Editing a nanobody against a bacterial Schlafen AlbA-2 domain protein

The target is a bacterial Schlafen AlbA-2 domain-containing protein, or possibly one domain of it. The site is mostly helical, with contributions from nearby loops.

Target sequence: MKDEYELYLQNSDSVTVSEMKLKDLKNLIATGESSFLEFKHKVASPEKIAKEMVAFANTNGGRILIGVDDNGDIVGIESYYEEEFWLRQAAEDVCVPALNINIEMVHAGKKDVMIVEIPESENKPIAVKGDSKRSVYIRQNDENIIATDDRVEILKNKTSATGVTFEYGEREQQLFRFLNEYGDITIERFSIISNITTYRAERILVDMASAGVLDTYEQKGVVHYTFSHKNS

Starting nanobody (VHH): DVQLVESGGGLVQAGGSLRLSCAASGFTLSDYTMYWGRQAPGKGREWVSGIMRTSSFKAYASSVKGRFTISRDNAKNTLYLQMNNLKPEDTALYYCARRGPDYGSPEFYWGQGTQVTVSS

Predicted starting complex, target first:
Amino acid sequence: MKDEYELYLQNSDSVTVSEMKLKDLKNLIATGESSFLEFKHKVASPEKIAKEMVAFANTNGGRILIGVDDNGDIVGIESYYEEEFWLRQAAEDVCVPALNINIEMVHAGKKDVMIVEIPESENKPIAVKGDSKRSVYIRQNDENIIATDDRVEILKNKTSATGVTFEYGEREQQLFRFLNEYGDITIERFSIISNITTYRAERILVDMASAGVLDTYEQKGVVHYTFSHKNS
Amino acid sequence: DVQLVESGGGLVQAGGSLRLSCAASGFTLSDYTMYWGRQAPGKGREWVSGIMRTSSFKAYASSVKGRFTISRDNAKNTLYLQMNNLKPEDTALYYCARRGPDYGSPEFYWGQGTQVTVSS
Repeated sequence: MKDEYELYLQNSDSVTVSEMKLKDLKNLIATGESSFLEFKHKVASPEKIAKEMVAFANTNGGRILIGVDDNGDIVGIESYYEEEFWLRQAAEDVCVPALNINIEMVHAGKKDVMIVEIPESENKPIAVKGDSKRSVYIRQNDENIIATDDRVEILKNKTSATGVTFEYGEREQQLFRFLNEYGDITIERFSIISNITTYRAERILVDMASAGVLDTYEQKGVVHYTFSHKNS
Repeated sequence: DVQLVESGGGLVQAGGSLRLSCAASGFTLSDYTMYWGRQAPGKGREWVSGIMRTSSFKAYASSVKGRFTISRDNAKNTLYLQMNNLKPEDTALYYCARRGPDYGSPEFYWGQGTQVTVSS
């Protein structure tokens, strides 16, 4: 029985064998898709898988399991060279800037799985190259969403070597009192309560999010700011 | 309009060589990742080789690796497949392809193909 998996590994310089055993793989799959984990039966297109790669790279990194369906069943890989080609095309040609990815194989009998590891990028924002437009995706829960302009700026500032600082004055006190009482705020609401322009309100909120004091989320197309839980 | 026209096929004895050409028009070849595929009579389509837009990565199906070489000449807007040490099982209709637009049809652009027949 000539094993195409073994021939692929012998002939590939760019893919390694995972130390993960089948039991460990099944345990990982059992945790479900999340902000760090995505399942794919196969690479449908470089453009579609690039959205996953970009979202992970812009957020906290993650893994894509190729050969696992939406139900968590291990269905395996049929064409190793072709799947690797699509993954490399996605990372190198479709993601801008290009991403470095790691591909590891887990041998699960006749149903092998690729683990594609996408590190958090040091060069955010990463975008998906389209025919005429670039789109920045971020990971929120188990979904990829298109980043708004404010979130793109926050991504740029988080990767900046200079960092972001702010002063704690009257407007910041008003903001924190509001956040303590109501939980979140929008740019428009902050502008109103502090009697400042929306431009000034935006700058204050973006600077605080960039410094890690605030986190953001999007609801109905509007960006909301809330206290960051990670640093408290 | 996007067009891909393959040429260079023919009848060749086993162990021989052929060089296939794919002339592209309606788009700039260097902006796209390009592919060769083949279809033997009564068989499904088989991916043969790909070359990334930057030419930084080339890949080949295991059945042709070491014998076939994909390349491109951007000045001539032409993709090539050099096929050496041909075997009877390489007999197929060979076509080049490019993926279609992100949100439109078709999913792939490809030509009508060029026939390669390898006799023993």

The site includes the target's helical stretch Y81 to D93, the segment A44 to K51 and the loop K129 to S132. Numbering runs sequentially along each chain, without an antibody scheme. Nothing here is measured: structures and effects on binding are all a model's predictions. Each mutant is built from and compared with the template, meaning the best design so far. Edits are always in the binder.

What happens when CDR2 takes M52S and T54K? The mutant is expected to be a weaker binder. Binder M52 lies against target F85, R88, Q89 and E92, while T54 has no lasting contact. Serine is probably too short to cover that patch, but the mutant's pose is uncertain and the edits are not tested separately.

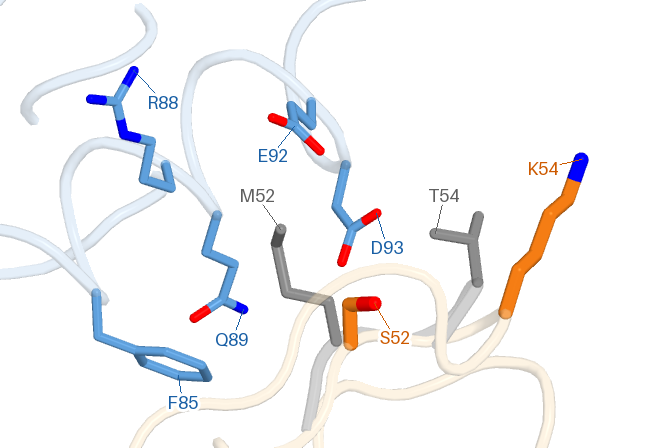
M52S and T54K, laid onto the template's pose near target F85, R88, Q89, E92 and D93, with old side chains gray, new ones orange and target residues blue. In every panel, a dashed line is a polar contact in that particular model; some don't hold up in repeat predictions, and the text doesn't count them.

How does R99G in CDR3 fare? Computed binding probably goes down, and the template stays. Binder R99 touches target P46 and forms a salt bridge with E47. Glycine has no side chain for either job, a plausible cost, though the model cannot place this mutant reliably.

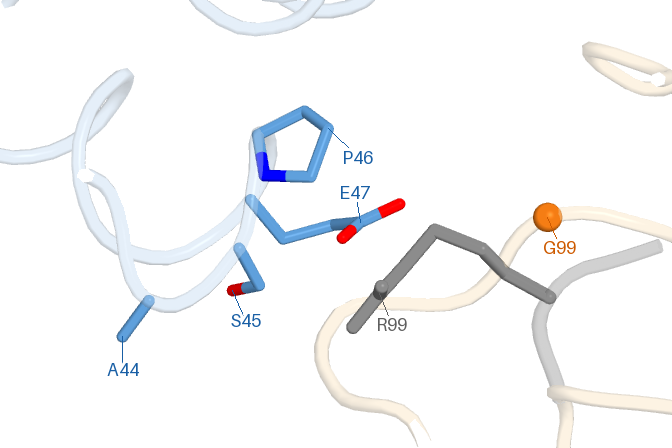
R99G, laid onto the template's pose beside target A44, S45, P46 and E47.

What does Y35K do in CDR1? It is predicted to destabilize the complex. The tyrosine rests against target F85 and W86 and hydrogen-bonds to Q89. No dependable pose emerges for lysine, but burying a charge beside these aromatic rings is likely to be costly.

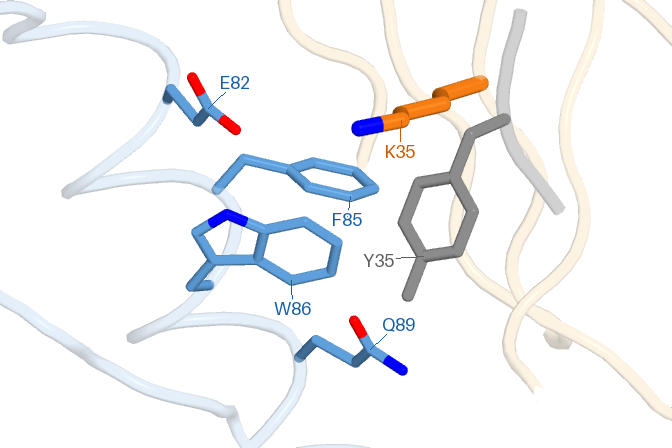
Y35K with target E82, F85, W86 and Q89.

What about M52T together with R99F? This mutant scores below the template. Threonine lacks methionine's reach along the target helix from F85 to E92, and phenylalanine cannot replace the salt bridge to target E47. Either could matter, and the modelled arrangement is too uncertain to say which.

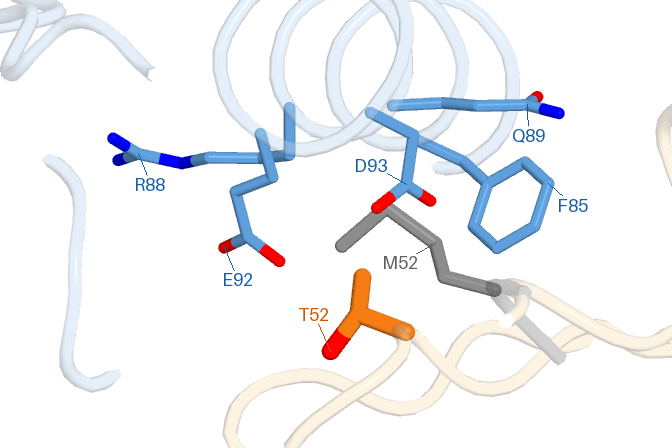
M52T with target F85, R88, Q89, E92 and D93.

How does the complex respond to D102Q in CDR3? Computed binding is about unchanged, so the edit is not kept. Binder D102 hydrogen-bonds to the backbone of target D131 while sitting near its negative charge. Neutral glutamine might ease the repulsion at some cost to that bond, but there is no trustworthy pose to check.

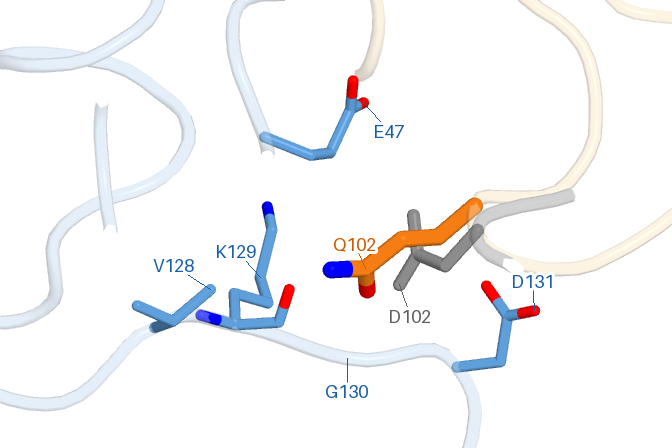
D102Q with target E47 and V128 to D131.

What follows from T33I in CDR1 with R99K? The mutant is less likely to bind, by the model. Binder T33 touches target F85 and Q89 and hydrogen-bonds to D93. Isoleucine adds bulk and removes the hydroxyl, while lysine keeps the charge that pairs with target E47 but changes its geometry. With no clear pose, the cause stays open.

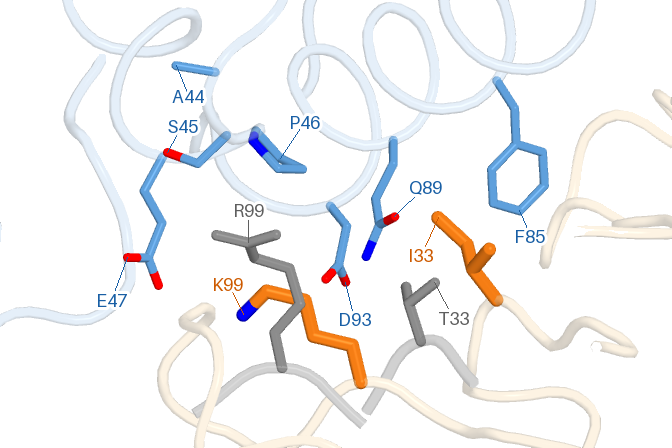
T33I and R99K with target P46, E47, F85, Q89 and D93.

What if CDR3 takes R99P, P101R and D102N at once? The mutant is expected to be a stronger binder and becomes the template. Binder P99 gives up the bridge to target E47 but lies against both P46 and W86. R101 leans on target D131, which the old proline only grazed, although it also nears the positive K129. N102 hydrogen-bonds to D131 without charge repulsion.

Elsewhere, binder Y32 gains a hydrogen bond to target D131 and binder E107 a salt bridge to K48, while binder T33 loses its bond to D93. The loop seems to fit better as a whole, and no single edit can take the credit.

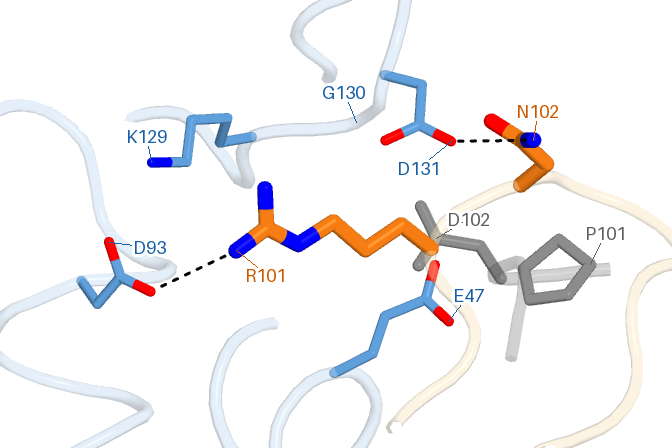
D102N and P101R with target E47, D93, K129, G130 and D131.

What is the effect of T33A in CDR1 with Y103S in CDR3? Computed binding goes up, and both edits are carried forward. In the template, T33 touches target F85 and Q89 and hydrogen-bonds to Q89; alanine keeps just the packing against Q89. Binder Y103 has no consistent partner, and serine merely brushes target E47 and K51. Smaller side chains may ease the fit, but the contacts do not explain the gain.

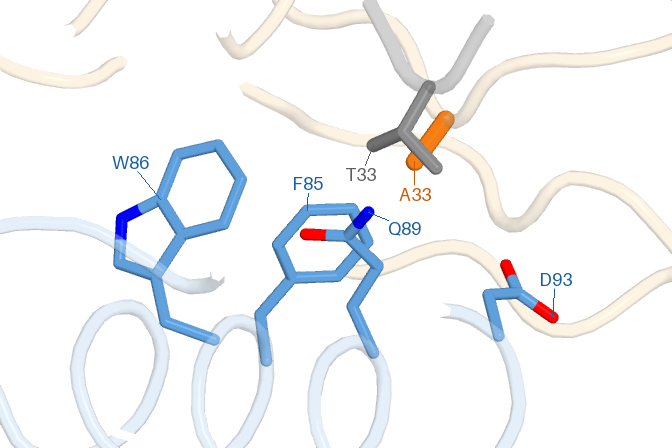
T33A with target F85, W86, Q89 and D93.

How do T54V and R101K fare together? They are predicted to destabilize the complex. Binder V54 hardly reaches target E92 and D93, from a position previously without steady contact. R101 lies against target G130 and shares a backbone hydrogen bond with D131, whereas lysine only skims E47 and G130. Binder Y32 also loses its bond to D131, and packing around target F85 and W86 shifts. Positive charge alone may not suffice at 101, though the valine could share the blame.

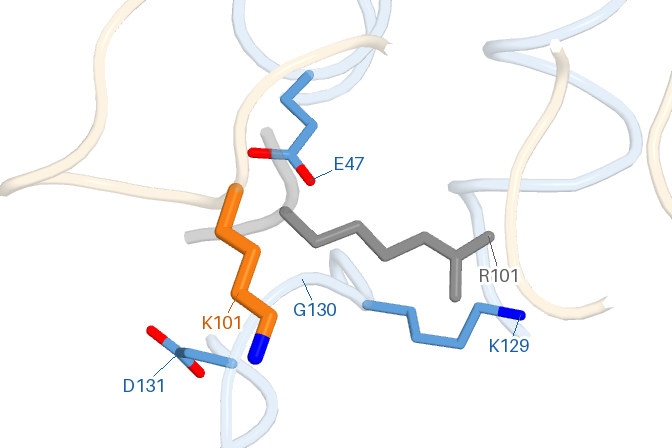
R101K with target E47, K129, G130 and D131.

What does Y35I do? The mutant scores above the template and replaces it. By now binder Y35 packs only against target W86, and isoleucine keeps that contact, although binder W47 loses its own with W86. Taken with the earlier lysine, this suggests that position 35 suits a compact, nonpolar side chain and needs no ring.

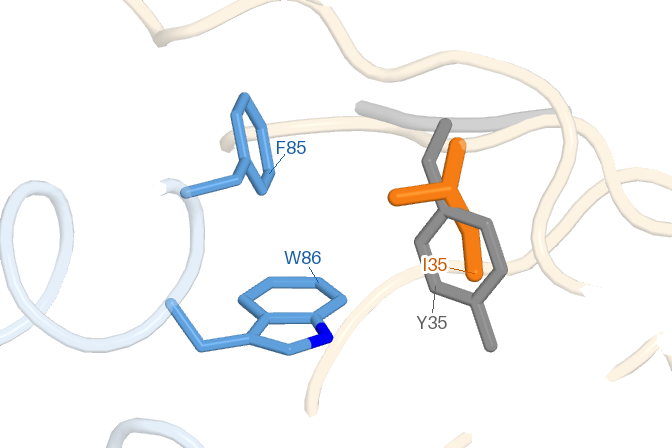
Y35I with target F85 and W86.

What comes of I51V in CDR2? It scores level with the template, which is retained. Isoleucine and valine both only graze target F85, so trimming a carbon here probably changes little at the interface.

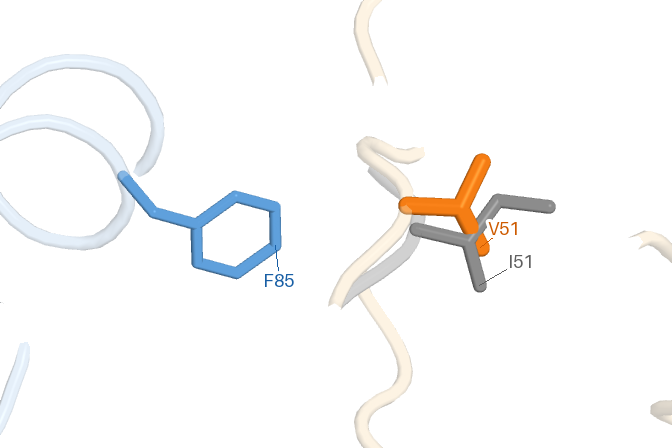
I51V with target F85.

How does F108H in CDR3 turn out? Computed binding goes down. The phenylalanine nestles against target S45, P46 and W86, while histidine holds no steady contact. Binder P99 also leaves target P46, and Y32 loses its bond to target D131; new contacts from binder F57 and K65 apparently do not compensate. The smaller, more polar ring seems a poor match for this largely nonpolar patch.

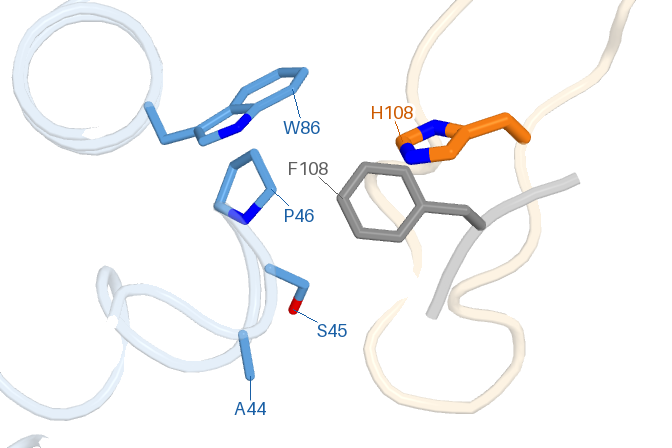
F108H with target A44, S45, P46 and W86.

What happens with G50M in CDR2? The mutant is expected to be a far weaker binder. Binder G50 sits just within reach of target F85. The model finds no convincing pose with methionine, whose side chain may occupy room that F85 needs.

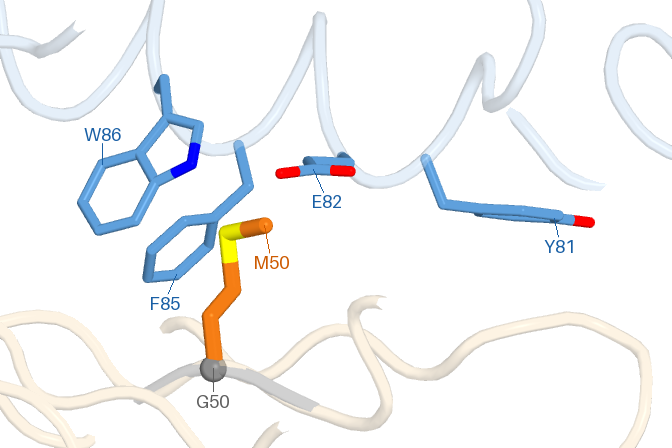
G50M, laid onto the template's pose near target Y81, E82, F85 and W86.

What about R53I, also in CDR2? The mutant is about as likely to bind, by the model, and is not adopted. Arginine forms a salt bridge with target D93 but lies near the positive K129. Isoleucine still touches D93 and hydrogen-bonds to it through its own backbone, while binder S62 loses a bond to target E4. The lost attraction and relieved repulsion may roughly cancel.

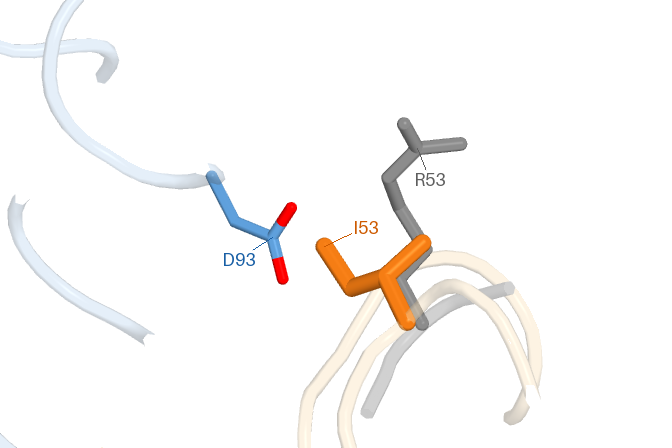
R53I with target D93.

What results from pairing I51L with N102I? The mutant scores far below the template. Leucine at 51, like isoleucine, scarcely meets target F85. Binder N102 hydrogen-bonds to both the backbone and side chain of target D131, whereas I102 instead makes a backbone bond to E47. Binder Y32 lets go of D131 too, and R53 stops packing against target D93. Disruption of the polar network around D131 is the likelier cause, though neither edit is isolated.

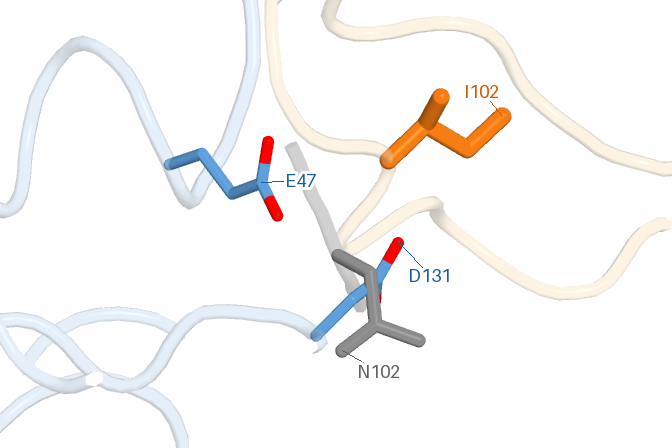
N102I with target E47 and D131, the old binder laid onto the new pose.

What do F57Y in CDR2 and N102D do together? They are predicted to stabilize the complex, and both are kept. Binder Y57 retains phenylalanine's contact with target F85 and adds R88. D102 still touches target D131 and bonds to its backbone, but brings like charges together. Binder R98 gains a salt bridge to D131, which may offset that repulsion, while R53 loses packing against target D93. Either edit, or both, could be responsible.

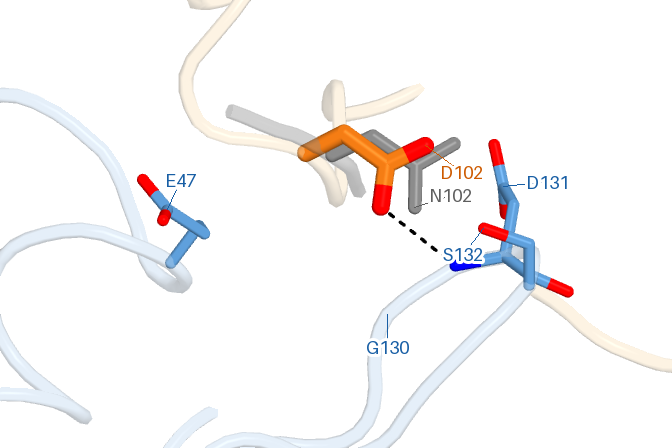
N102D with target E47, G130, D131 and S132.

This last mutant is the best design overall and is expected to be a far stronger binder than the start. It carries T33A, Y35I, F57Y, R99P, P101R and Y103S, with position 102 back at aspartate, and its interface is modelled with confidence.

Final sequence: DVQLVESGGGLVQAGGSLRLSCAASGFTLSDYAMIWGRQAPGKGREWVSGIMRTSSYKAYASSVKGRFTISRDNAKNTLYLQMNNLKPEDTALYYCARPGRDSGSPEFYWGQGTQVTVSS

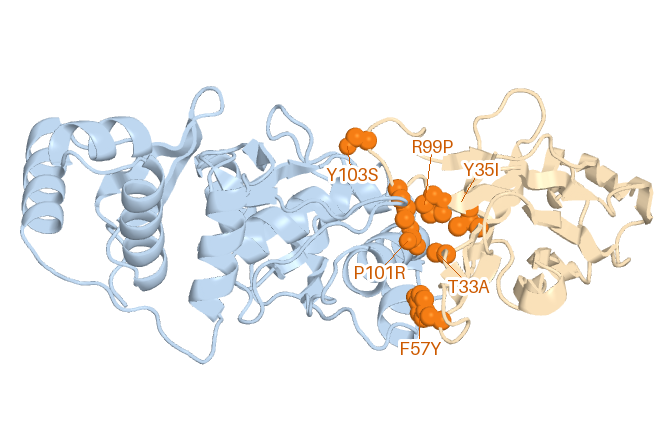
The whole final complex, with the target pale blue, the binder pale orange and side chains that differ from the start as orange spheres.

The predictions favor a close, largely nonpolar cover over target F85 and W86. The binder supplies it with small A33 and A59, aliphatic I35, long M52 and aromatic W47 and Y57, while G50 appears to leave needed room. Binder P99 and F108 extend that cover from target W86 to P46.

Around target D131, the predictions favor polar partners: binder Y32, R98, R101 and a hydrogen-bonding side chain at 102. Binder E107 pairs with target K48, and binder S103 and S62 bond to target K51 and E4. Position 51 tolerates valine, and 53 tolerates isoleucine. The predictions argue against bulk at 50, lysine at 35 and histidine at 108 and, less directly because those edits come in pairs, against short side chains at 52, lysine at 101 and a nonpolar side chain at 102.